User: Which surface of this DUF306 domain-containing protein does the antibody Fv cover?

Target: MAGNPSLQTTYRQGTHQKVAFTGTAGTIANGFGAQTKTVRVIVTAAACVKIANSPTATTSDMYMAANLPEYFTVTPGQKVSAVQISAGGDLHVTEMDQ

Starting Fv: VH: QVQLVQSGAEVKKPGASVKVSCKAFGYTDTDYVYHWVRQAPGQGLEWVGWIIFKRGITNYAQKFQGRVTMTRDTSISTAYMELSRLRSDDTAVYYCARQPVGQDDDIIWGQGTMVTVSS VL: DIQMTQSPSSVSASVGDRVTIACRASESIRKNLNWYQQRPGKAPQLLIYASSKLASGVPSRFSGSGSGTDFTLTINSLQPEDFATYYCQQKLSDPLTFGGGTKLEIK

Reply: It covers the target loop from I85 to G88, the flanking strand residues Q84 and D90, and a neighbouring patch that includes A46, T59, D61 and Y63. Every structure and effect described here is computed by a predictive model, not measured. Binder residues are always marked heavy or light, and all others are the target's. Numbering runs sequentially along each chain.

User: Light R30 in CDR-L1 forms a salt bridge with D90, and light K91 in CDR-L3 hydrogen-bonds to the backbones of S86 and G88. Does the mutant with light R30→M and light K91→W hold the target more tightly?

Reply: Seemingly not; its predicted grip loosens. No reliable pose emerges. Replacing two positive side chains with hydrophobic ones probably suits these polar partners poorly, though neither mutation can be blamed alone.

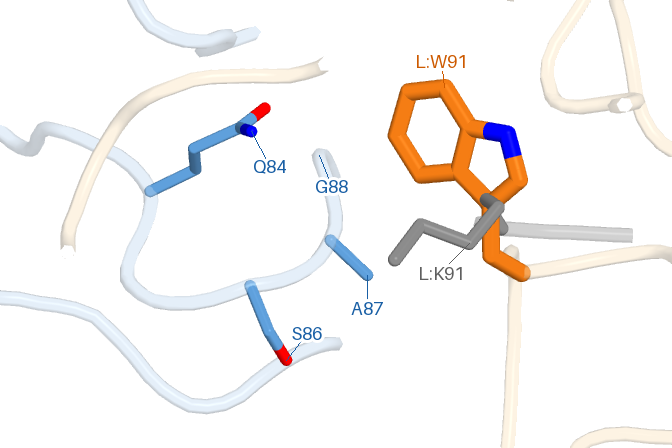
Light K91→W beside Q84, S86, A87 and G88, with the old side chain gray, the new one orange and target residues blue. The close-ups each come from a single predicted structure, whose polar contacts are dashed; the description keeps to bonds found in a majority of the models.

User: Heavy R55 in CDR-H2 hydrogen-bonds to the D61 backbone. State how heavy R55→M alters the interaction.

Reply: The predicted interaction is diminished, and the binder's placement becomes uncertain. Methionine's side chain cannot donate a hydrogen bond, so an anchor at this edge is probably lost.

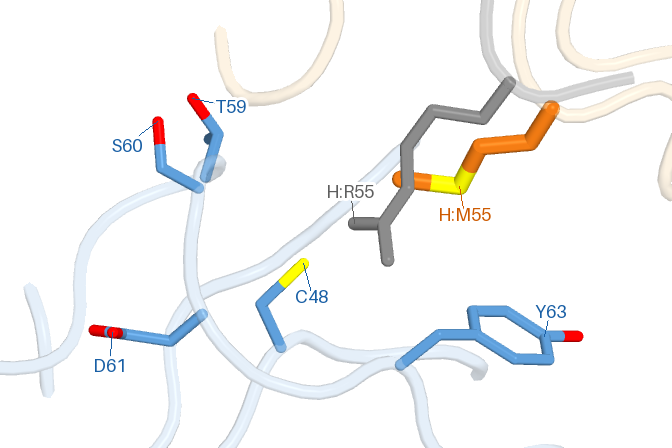
Heavy R55→M near target T59, S60, D61 and Y63.

User: Heavy H35 in CDR-H1 only grazes S86. What happens to binding if we go with heavy H35→F?

Reply: Predicted binding gets weaker, with no trustworthy pose to inspect. A larger, nonpolar ring may be a poor neighbour for the serine hydroxyl.

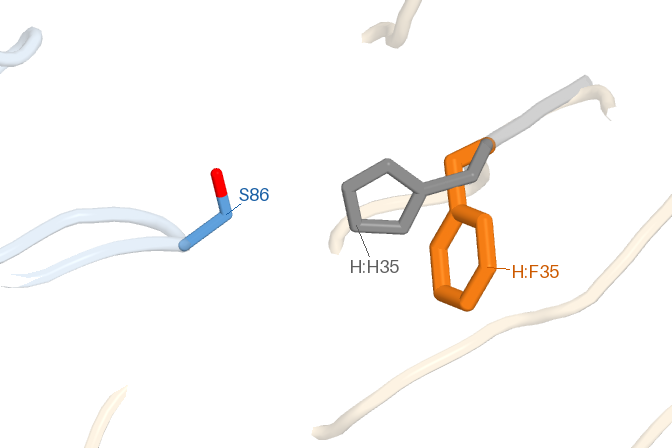
Heavy H35→F near target S86, with the mutant laid onto the earlier design's pose.

User: Heavy Q99 in CDR-H3 rests against S86 and bonds to its backbone, while light S93 in CDR-L3 brushes T44, A45 and G88. Do heavy Q99→N and light S93→H tighten the hold?

Reply: Seemingly not; the modelled grip stays similar. The shorter heavy N99 has no stable contact, but light H93 lies against T44 and heavy W50 gains packing with S86. Gains and losses may cancel.

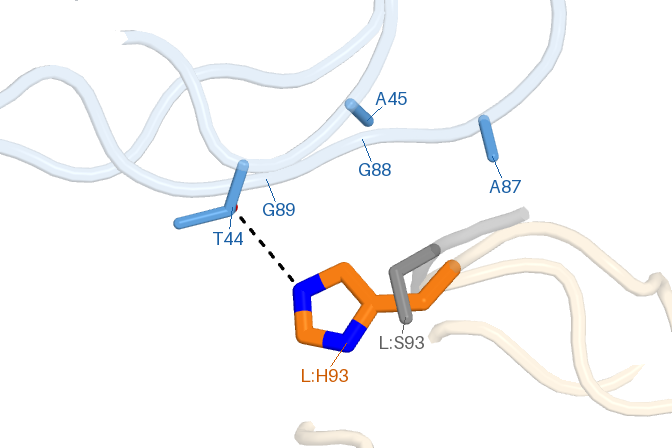
Light S93→H near target T44, A45, A87 and G88.

User: Take light R30, paired with D90, and light S93, just reaching T44, A45 and G88. State how light R30→S with light S93→D alters the interaction.

Reply: It is predicted to diminish, and the complex has no dependable arrangement. Both mutations make the binder more negative, which may be unwelcome near D90, but their effects cannot be separated.

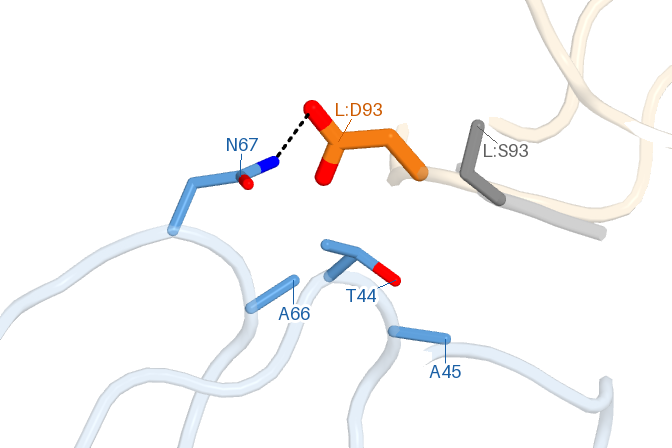
Light S93→D near target T44, A45, A66 and N67.

User: In CDR-H3, heavy Q103 skims Q84 and I85, and heavy D104 hydrogen-bonds to Q84. What happens with heavy Q103→S and heavy D104→N?

Reply: Nothing really; computed binding is roughly unchanged. Heavy S103 still skims Q84 and heavy N104 keeps the hydrogen bond, which suggests that this contact needs no negative charge.

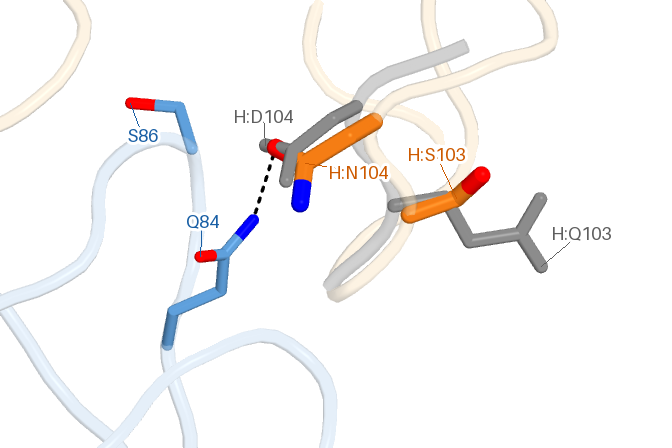
Heavy D104→N and heavy Q103→S beside target Q84 and S86.

User: Heavy I57 in CDR-H2 leans on Y63. Does the heavy I57→L mutant hold on more tightly?

Reply: Seemingly not; its expected grip stays similar. Leucine meets the same ring, so either aliphatic shape appears to serve. The starting design remains the running best.

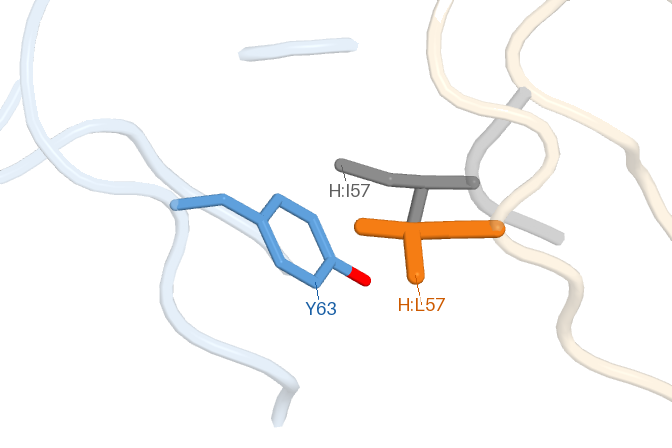
Heavy I57→L beside target Y63.

User: Light L96 in CDR-L3 makes only glancing contact with S86 and A87. State how light L96→G alters the interaction.

Reply: The predicted interaction is enhanced, and this mutant becomes the running best. Glycine makes no lasting contact itself, but heavy W50 now also presses on I85. Removing bulk may let neighbouring residues settle around the target loop.

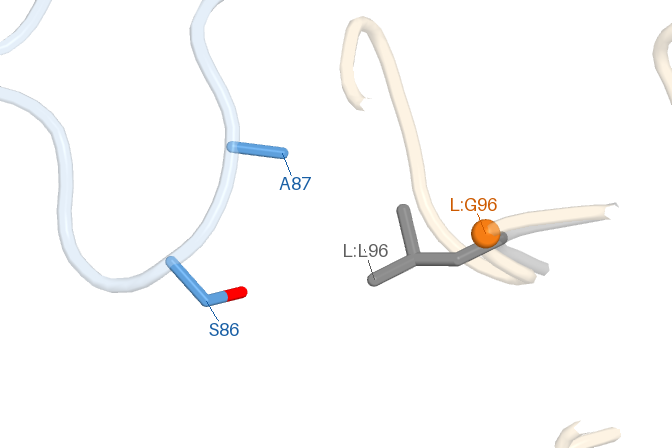
Light L96→G near target S86 and A87.

User: Heavy Q103 still skims Q84 and I85, and light S93 brushes T44, A45, A87 and G88. What happens if we go with heavy Q103→T and light S93→T?

Reply: Predicted binding improves, and both join the running best. Light T93 hydrogen-bonds to the T44 backbone, while heavy T103 only grazes Q84. Heavy H35 replaces heavy W50 as a hydrogen-bond partner of S86, heavy W50 shifts its packing from I85 to S86, and heavy I52 reaches Y63. Heavy D104 loses its bond to Q84. This resettling may explain the gain, which cannot be assigned to either threonine.

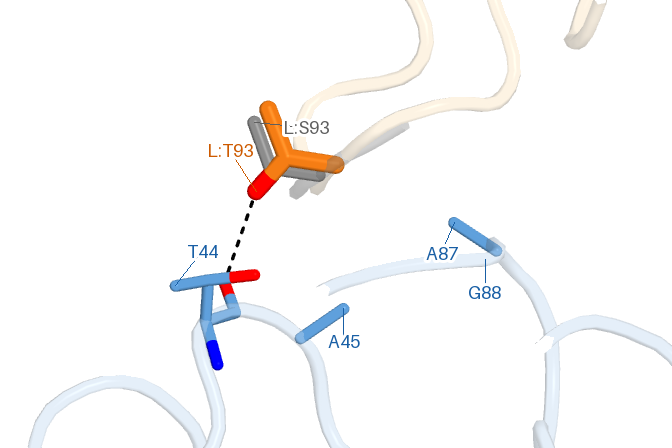
Light S93→T near target T44, A45, A87 and G88.

User: Heavy V101 in CDR-H3 sits against T59 and I85, and light T93 bonds to the T44 backbone. Do heavy V101→Y and light T93→I give a tighter hold?

Reply: Seemingly not; the predicted grip loosens greatly. Heavy Y101 bonds to the A57 backbone and lies against T58, T59 and V83, leaving I85. Light I93, with no hydroxyl, merely brushes T44, N67 and A87. Despite gains elsewhere, including a bond from heavy D31 to T59, S86 loses its packing with heavy V33 and its bond to heavy H35, and heavy I52 leaves Y63. Together the mutations probably disturb the fit around the central loop.

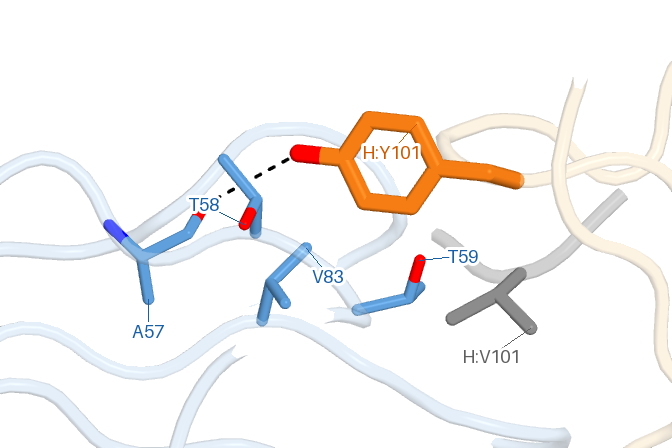
Heavy V101→Y near target A57, T58, T59 and V83, with the old binder laid onto the new pose.

User: Heavy W50 in CDR-H2 covers A46 and S86, while heavy D104 now scarcely reaches Q84 and S86. State how heavy W50→L with heavy D104→L alters the interaction.

Reply: The computed interaction is greatly diminished, and no convincing pose remains. Leucine probably cannot fill the space of the broad indole ring, though losing polarity at heavy 104 may also contribute.

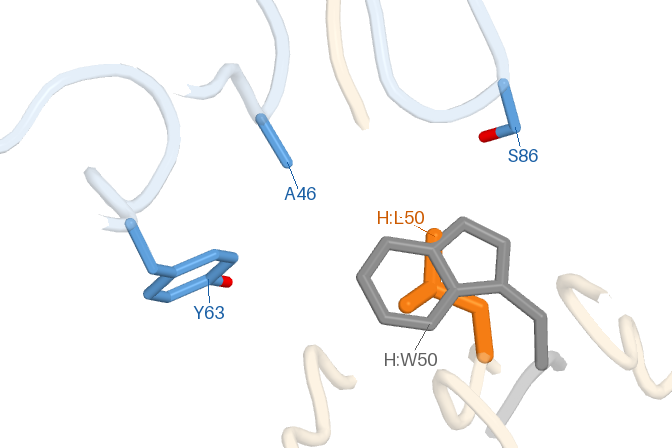
Heavy W50→L near target A46, Y63 and S86.

User: Heavy H35 hydrogen-bonds to S86, and light N32 in CDR-L1 lightly touches T22 and G88. What happens with heavy H35→N and light N32→H?

Reply: Predicted binding gets far weaker, and the placement is too uncertain to read contacts from. Asparagine may fall short of S86, histidine may fit badly beside G88, or both.

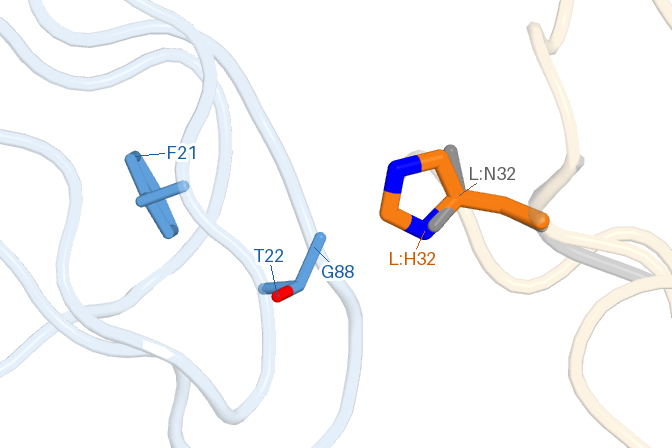
Light N32→H near target F21, T22 and G88.

User: Staying with light N32 and its faint contact with T22 and G88, does the light N32→L mutant hold on more tightly?

Reply: Seemingly yes, by prediction, and it becomes the running best. Leucine nestles against G88, whose lack of a side chain probably leaves room for a nonpolar neighbour. Heavy D104 regains its bond to Q84 and light R30 adds one to the G89 backbone, although light T93 loses its bond to T44.

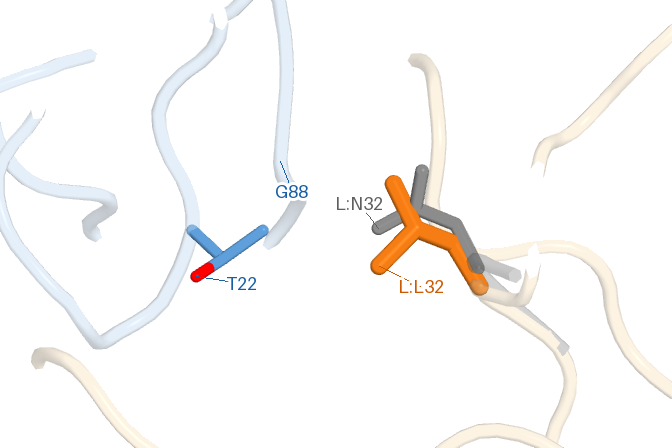
Light N32→L beside target T22 and G88.

User: Heavy I57 leans on Y63, and heavy Q99 rests on S86, bonding to both its backbone and its side chain. State how heavy I57→L with heavy Q99→S alters the interaction.

Reply: The modelled interaction is diminished. Heavy L57 still meets Y63, but heavy S99 has no stable contact. S86 also loses its packing with heavy V33 and its bond to heavy H35, and heavy I52 leaves Y63. Since heavy I57→L alone is neutral in the starting design, serine is the likelier cause. Yet the heavy Q99→N mutant also gives up direct contact without a net cost, so the wider loosening around S86 may be what matters.

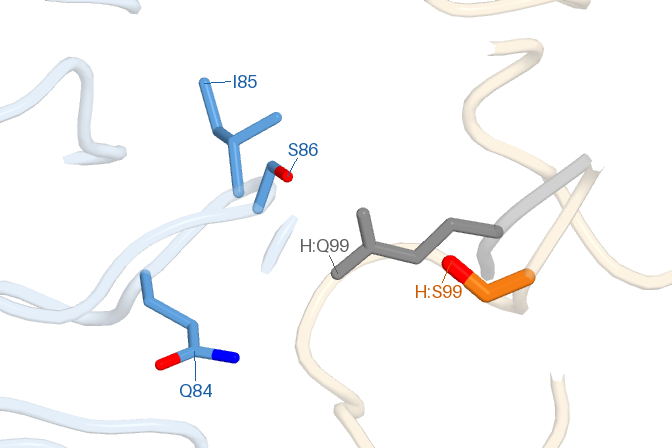
Heavy Q99→S near target Q84, I85 and S86.

User: Light R30 pairs with D90 and bonds to the G89 backbone, while light L92 in CDR-L3 skirts A45, A87, G88 and G89. What happens with light R30→H and light L92→T?

Reply: Nothing really; predicted binding is roughly unchanged, and the running best stands. Light H30 only grazes D90, and light T92 keeps the loose contacts while also brushing T44. The salt bridge appears dispensable here, so its loss may not explain the earlier mutants at light 30.

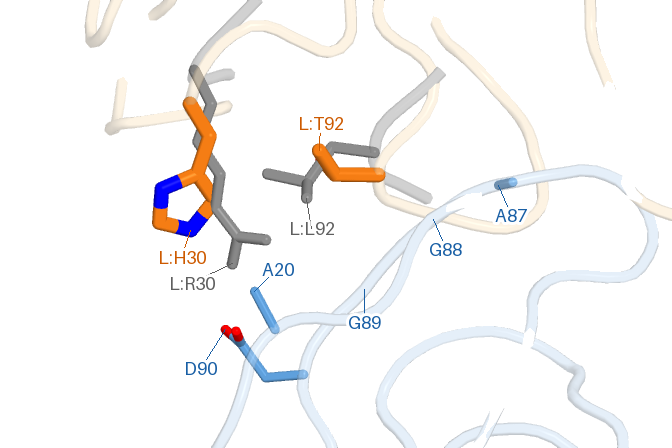
Light L92→T and light R30→H near target A87, G88, G89 and D90.

User: Neither light S52 in CDR-L2 nor light P95 in CDR-L3 consistently touches the target. Do light S52→D and light P95→Q tighten the hold?

Reply: Seemingly yes; the predicted grip tightens, and both enter the running best. Neither new residue has a stable contact, but light D94 now settles against A45 and A46. Replacing the adjacent proline may let CDR-L3 reshape, although neither mutation is tested alone.

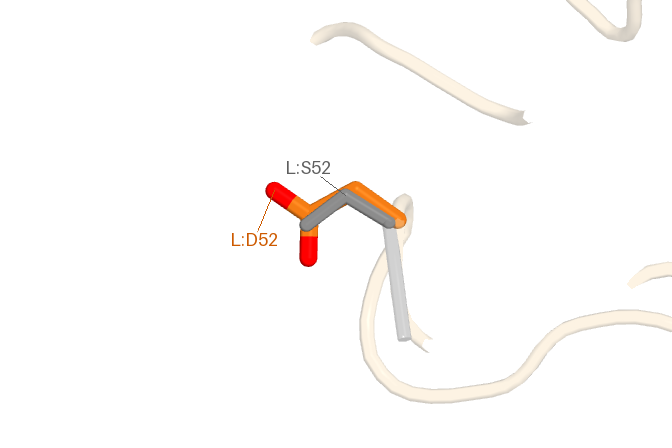
Light S52→D, with no target residue close enough to be drawn.

User: Which design is best overall?

Reply: It carries heavy Q103→T with light N32→L, S52→D, S93→T, P95→Q and L96→G. Its predicted binding is far better than the start's, and its interface is modelled with confidence.

Final Fv: VH: QVQLVQSGAEVKKPGASVKVSCKAFGYTDTDYVYHWVRQAPGQGLEWVGWIIFKRGITNYAQKFQGRVTMTRDTSISTAYMELSRLRSDDTAVYYCARQPVGTDDDIIWGQGTMVTVSS VL: DIQMTQSPSSVSASVGDRVTIACRASESIRKLLNWYQQRPGKAPQLLIYASDKLASGVPSRFSGSGSGTDFTLTINSLQPEDFATYYCQQKLTDQGTFGGGTKLEIK

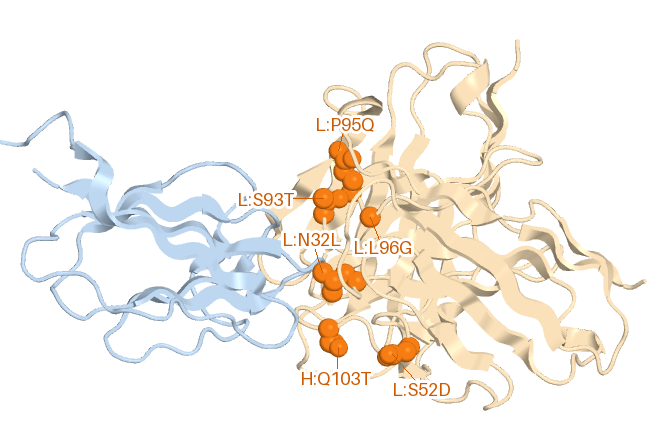
The whole final complex, with the target pale blue, the binder pale orange and side chains that differ from the start as orange spheres.

User: What does this target want from a binder?

Reply: The predictions favor a close fit around the loop from I85 to G88. S86 takes hydrogen bonds from polar side chains at heavy H35, heavy Q99 and light K91, while heavy G102 and light K91 pair backbone to backbone with I85 and G88, respectively. Compact hydrophobic residues at heavy V33, I52 and V101 surround I85, the broad ring of heavy W50 covers A46 and S86, and leucine at light 32 suits G88.

At the edges, they favor a long hydrogen-bond donor at heavy 55 for the T59 and D61 backbones, and an aliphatic residue at heavy 57 for Y63. In CDR-L3, they favor glycine at light 96 and a shape that brings light D94 to A45 and A46. The charges at light 30 and heavy 104 appear negotiable.

They disfavor nonpolar replacements at heavy 35 and heavy 55. With less certainty, because these mutations come in pairs, they also argue against shrinking heavy W50, putting serine at heavy 99, or placing large aromatics at heavy 101 or light 91.